Sequence changes in a minibinder against an archaeal SET domain

The target is a SET domain-containing protein from Archaea: MPDIVVKKSRISGIGVFAARDFKEGDIVLKWDTGYILTKAEFEKMTREDKRYITFFDKKYVFMQPPERYVNHSCNPNTIGKDFCDVANKDISKGEEITSDYSDYADEDLNFECRCKGKSCKGFVKYQAPKDNI

The starting minibinder is: MVSEASRERARESSRRYAPGFTPEVERQIERYLATGEPPLPPAELLRRAAADDADAAALFIFHEILWLLRRQQ

All structures and binding effects here are computational predictions, not laboratory measurements.

The first mutant has isoleucine in place of the binder's Ala18, glutamate in place of Leu46, valine in place of Ala49 and phenylalanine in place of Arg71. The alanines only graze the target. Leu46 rests on the target's Ile14, and Arg71 lies against its Tyr35 and Phe62, forming a salt bridge with Asp49. Computed binding goes down sharply, and no reliable complex emerges. Phenylalanine cannot pair with a carboxylate, though any of the mutations could be responsible.

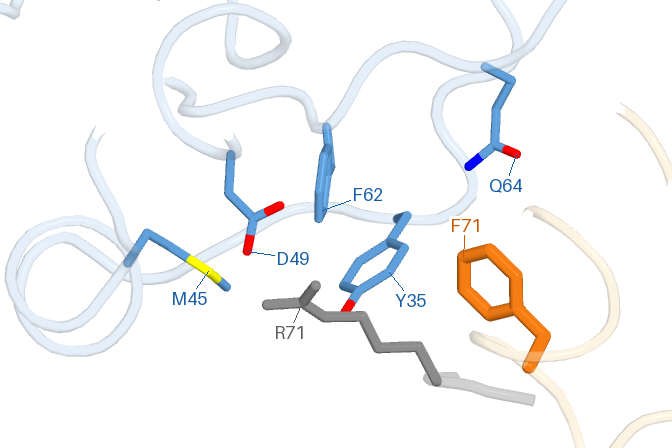
Phenylalanine in place of Arg71, overlaid on the earlier pose near target Tyr35, Asp49 and Phe62, with the old side chain gray, the new orange and the target blue. These views use one predicted model apiece and draw its polar contacts as dashes; the text counts only contacts that most of the models share.

Next come asparagine in place of Ser13, aspartate in place of Glu64 and tyrosine in place of Ile65. Ser13 has no stable contact, Glu64 pairs with the target's Arg68 and hydrogen-bonds to its Tyr69, and Ile65 sits on its Pro65. This mutant ranks higher and becomes the parent sequence. Asn13 hydrogen-bonds to the backbone of target Pro65, the shorter Asp64 keeps the polar interactions, and Tyr65 covers target Gln64 as well as Pro65. A closer fit around that proline probably helps, but the contributions cannot be separated.

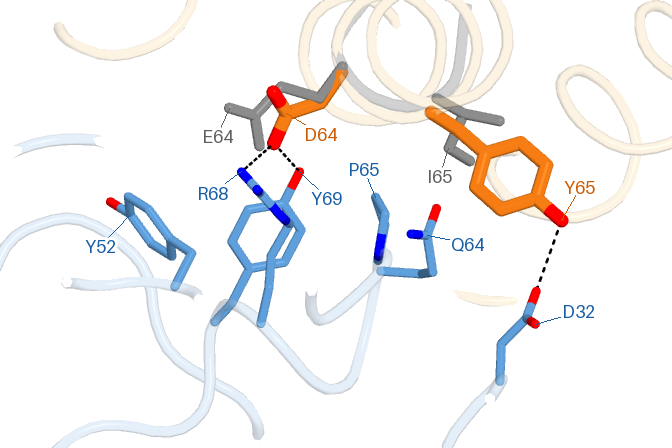
Aspartate in place of Glu64 and tyrosine in place of Ile65, with target Gln64, Pro65, Arg68 and Tyr69.

Threonine in place of Ala57 and leucine in place of His63 alter residues without steady contacts. They come with arginine in place of Gln72, which touches the target's Tyr35 and hydrogen-bonds to its Gly34 backbone. The ranking is essentially unchanged, so the parent sequence stays. Thr57 reaches target Val6, and Arg72 engages target Asp32 and Gln64. Why these contacts bring no net gain is unclear.

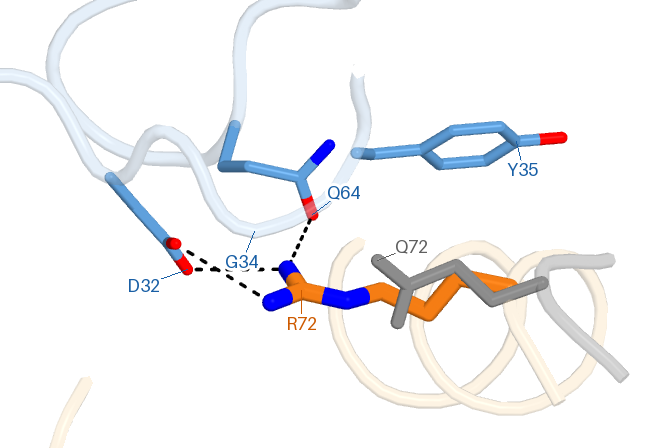
Arginine in place of Gln72, with target Asp32, Gly34, Tyr35 and Gln64.

Another mutant carries arginine in place of Tyr17, serine in place of Ala49 and histidine in place of the salt-bridging Arg71. Tyr17, on the first helix, lies against the target's Ile4 and Pro66 and makes a backbone hydrogen bond with its Val6. The predicted effect is strongly negative, with no dependable binding mode. A charge probably suits that nonpolar patch poorly, and histidine lacks arginine's reach.

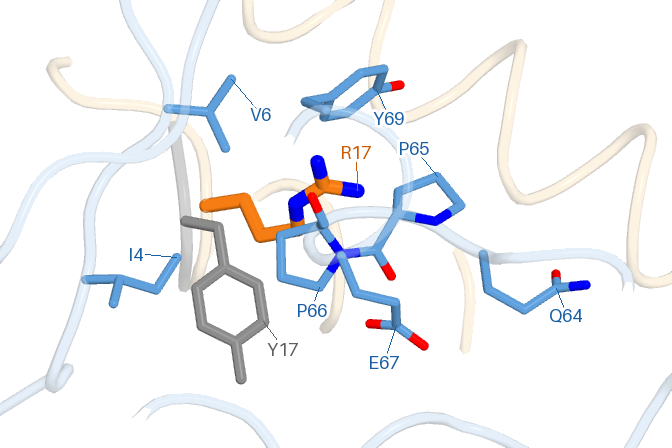
Arginine in place of Tyr17, overlaid on the earlier pose near target Ile4, Val6 and Pro66.

Valine in place of Ala18 and glutamate in place of Asp52, a loop residue touching target Lys8, accompany phenylalanine in place of Leu68 and methionine in place of Arg71. Leu68, on the fourth helix, contacts the target's Phe62, Gln64 and Arg68. The mutant ranks far lower. Glu52 and Phe68 still pack against the target, and Met71 retains its aromatic neighbors but loses the salt bridge. Nonpolar contact alone seems insufficient at position 71.

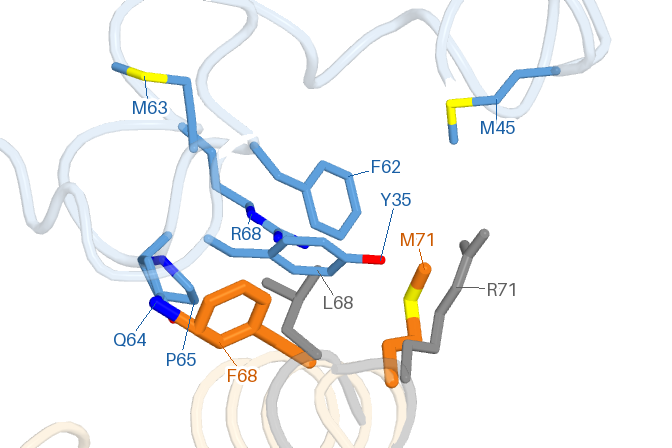
Phenylalanine in place of Leu68 and methionine in place of Arg71, with target Tyr35, Phe62 and Gln64.

Now tyrosine goes in place of Ala49, phenylalanine in place of Asp64, and glycine in place of both Arg71 and Gln72. The latter three make polar contacts with the target's Arg68, Asp49 and Gly34, respectively. Computed binding falls steeply, and the binder finds no convincing placement. Those side-chain interactions become impossible, and consecutive glycines may also fray the helix.

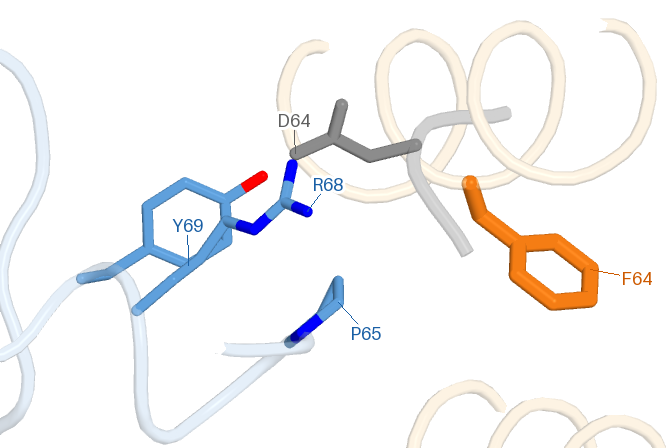
Phenylalanine in place of Asp64, with target Pro65, Arg68 and Tyr69.

The next mutant has asparagine in place of Tyr17, glutamate in place of Asp64 and phenylalanine in place of Tyr65, whose partners include target Ile4, Arg68 and Pro65, respectively. It ranks much lower, and its position on the target is uncertain. The mutations at 64 and 65 are conservative, so suspicion falls on losing the ring at 17.

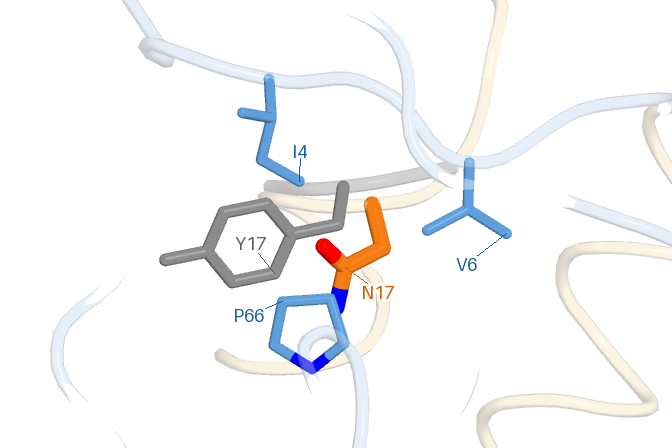
Asparagine in place of Tyr17, overlaid on the earlier pose near target Ile4, Val6 and Pro66.

Glutamate in place of Asp64 is then combined with valine in place of Ala50, which sits against target Gly13, and methionine in place of Leu68, beside target Phe62. The predicted effect is negative. All three keep their partners, but Tyr17 loses its backbone hydrogen bond and Leu46 leaves target Ile14. Although contacts form elsewhere, the longer or bulkier side chains may nudge the binder out of its seat.

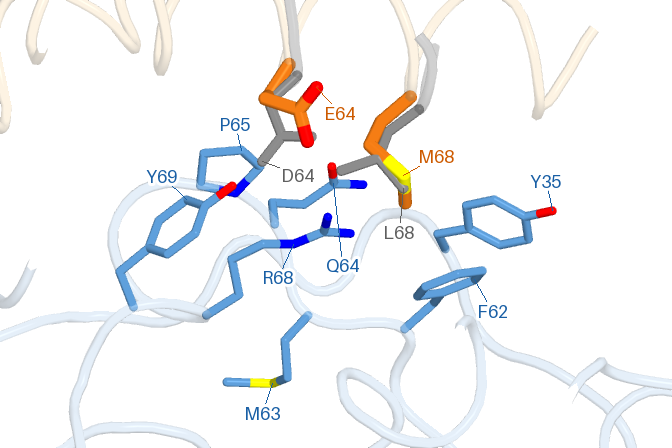
Methionine in place of Leu68 and glutamate in place of Asp64, with target Tyr35, Phe62, Arg68 and Tyr69.

Glycine in place of Asp52, leucine in place of Arg71 and tyrosine in place of Gln72 alter residues touching target Lys8, Asp49 and Gly34, respectively. Computed binding goes down substantially. Gly52 hardly reaches the lysine, and Leu71 makes no lasting contact. Tyr72 takes over the packing against target Tyr35 and Phe62, which apparently cannot make up for the missing polar interactions.

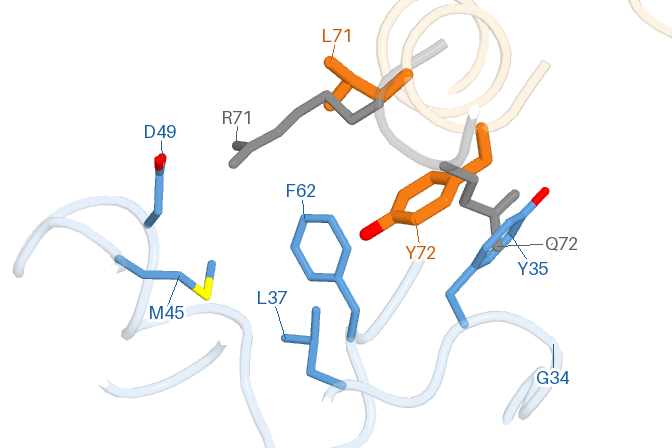
Tyrosine in place of Gln72 and leucine in place of Arg71, with target Gly34, Tyr35, Asp49 and Phe62.

Leucine in place of Tyr17 comes with methionine in place of Ala49 and tryptophan in place of Gln72. The old residues lie by target Pro66, Lys8 and Tyr35, respectively. This combination ranks far lower and yields no trustworthy complex. Hydrophobicity alone may not replace the flat ring at 17, though the added bulk elsewhere could also interfere.

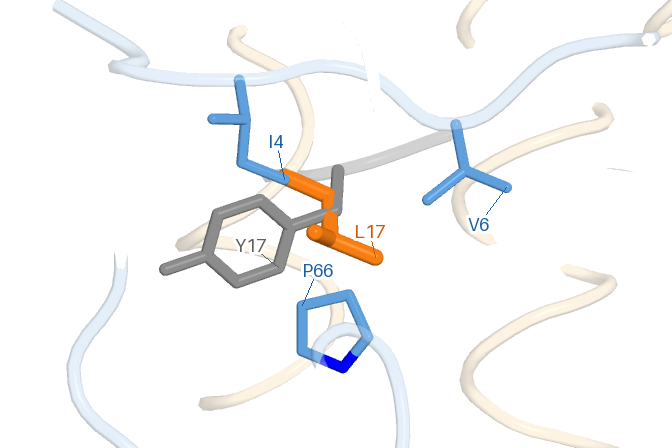
Leucine in place of Tyr17, with target Ile4, Val6 and Pro66.

Alanine in place of Ser14 and arginine in place of Ala34, both without steady target contacts, join glutamate in place of Leu46 and arginine in place of Gln72. Leu46 touches target Ile14, and Gln72 touches target Gly34 and Tyr35. The predicted effect is positive, making this the parent sequence. Glu46 leaves the isoleucine and only brushes target Tyr52. Arg72 salt-bridges to target Asp32 and hydrogen-bonds to Gln64, while the binder's Arg9 also pairs with Asp32. That charge complementarity looks favorable, but Arg72 brought no net gain earlier, so the other mutations may matter, perhaps by stabilizing helices.

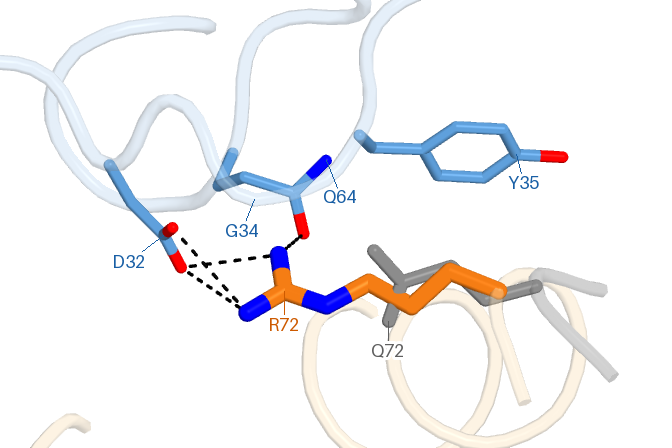
Arginine in place of Gln72, with target Asp32, Gly34, Tyr35 and Gln64.

Aspartate in place of Ala51, which skims target Lys8, accompanies glutamate in place of Asp64 and isoleucine in place of Tyr65. Asp64 holds target Arg68, and Tyr65 now hydrogen-bonds to target Asp32. Computed binding goes down. Asp51 stays peripheral and Glu64 keeps the salt bridge, but Ile65 touches only target Pro65. Asn13, Arg9 and Arg72 also lose polar contacts, suggesting that the tyrosine helps organize this region.

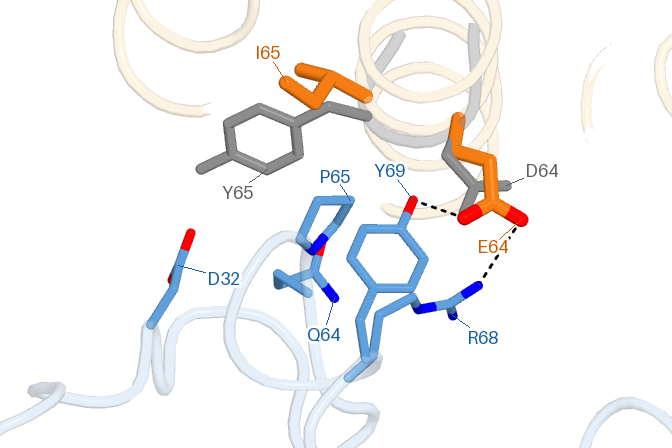
Glutamate in place of Asp64 and isoleucine in place of Tyr65, with target Asp32, Pro65, Arg68 and Tyr69.

Leucine in place of Ile61, which contacts target Val6 and Tyr69, is tested with phenylalanine in place of Arg71 and serine in place of Arg72, the partners of target Asp49 and Asp32. The ranking drops a long way. Leu61 preserves its contacts, but Phe71 keeps only target Phe62 and Ser72 disengages. Arg9 and Tyr65 also release Asp32, so leaving both target carboxylates unpaired is the likely cost.

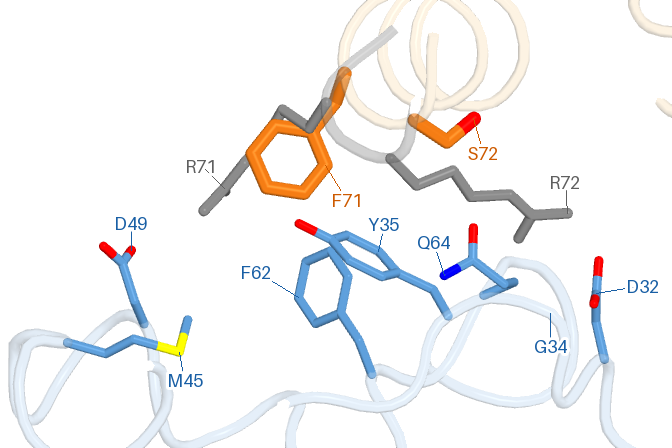
Phenylalanine in place of Arg71 and serine in place of Arg72, with target Asp32, Tyr35, Asp49 and Phe62.

Next are aspartate in place of Ala49, phenylalanine in place of Asp64 and tryptophan in place of Tyr65, residues beside target Ile14, Arg68 and Asp32, respectively. The predicted effect is severely negative, with no credible bound arrangement. Phe64 cannot form the salt bridge, and two larger rings may crowd the interface.

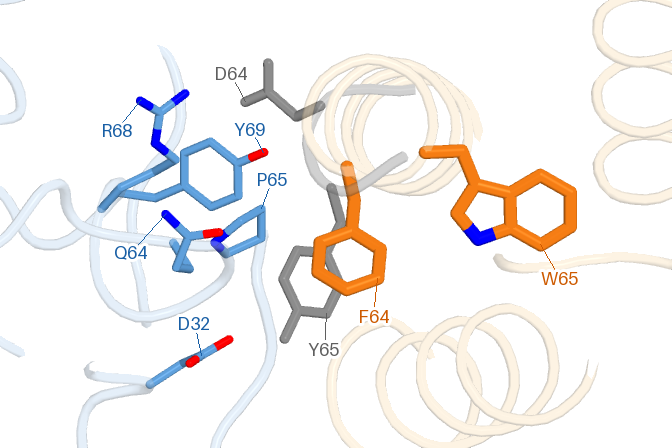
Phenylalanine in place of Asp64 and tryptophan in place of Tyr65, overlaid on the earlier pose near target Asp32, Pro65 and Arg68.

Leucine in place of Pro19 and glutamine in place of Asp52 change loop residues touching target Val5 and Lys8, while proline goes in place of Arg71, the partner of target Asp49. The mutant ranks much lower and cannot be placed reliably. Proline removes the charge and probably disrupts the helix, although the loop mutations may contribute.

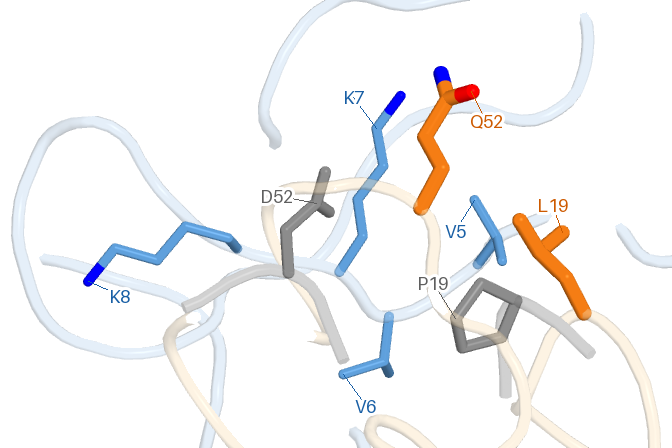
Leucine in place of Pro19 and glutamine in place of Asp52, with target Val5 and Lys8.

Another mutant has valine in place of Arg9, leucine in place of Ile61, lysine in place of Leu68 and tyrosine in place of Arg72. Both arginines pair with target Asp32, while Ile61 and Leu68 lie against target Val6 and Phe62, respectively. Computed binding goes down greatly. Val9 loses contact and Leu61 keeps its neighbors. Lys68 leaves Phe62 for Asp32, which Tyr72 also hydrogen-bonds, while Asn13 and Tyr65 lose their hydrogen bonds. The rearranged network seems a poor substitute for the original.

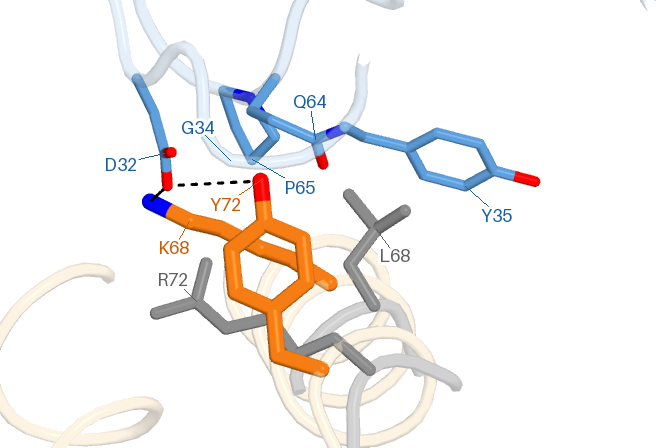
Tyrosine in place of Arg72 and lysine in place of Leu68, with the old binder overlaid on the new pose near target Asp32, Tyr35 and Gln64.

The best design carries Asn13, Ala14, Arg34, Glu46, Asp64, Tyr65 and Arg72, ranks far higher than the start, and has a confidently predicted interface: MVSEASRERARENARRYAPGFTPEVERQIERYLRTGEPPLPPAELERRAAADDADAAALFIFHDYLWLLRRRQ

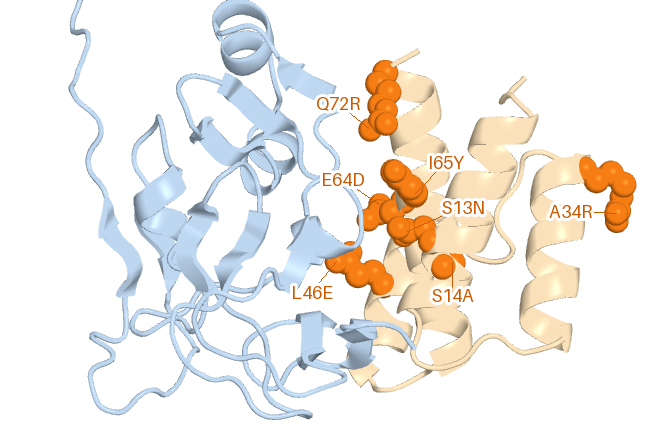
The final complex, with the target pale blue, the binder pale orange and side chains that differ from the start as orange spheres.

The predictions favor a binder whose fourth helix matches the target's charges: aspartate at 64 for target Arg68 and Tyr69, arginine at 71 for target Asp49 and the nearby Tyr35 and Phe62, and arginines at 72 and 9 for target Asp32. Tyrosine at 65 and asparagine at 13 fit around target Pro65, and tyrosine at 17 covers target Ile4 and Pro66. The binder's Phe60, Ile61 and Leu68 supply nonpolar packing, with small Ala50 against target Gly13.

The predictions disfavor replacing the binder's Arg71, Tyr17 or Ala49, lengthening Asp64 or removing its charge, and putting glycine or proline in the fourth helix. Because mutations always came in groups, these preferences are inferred from recurring patterns, and Ala49 in particular may only share the blame for its companions.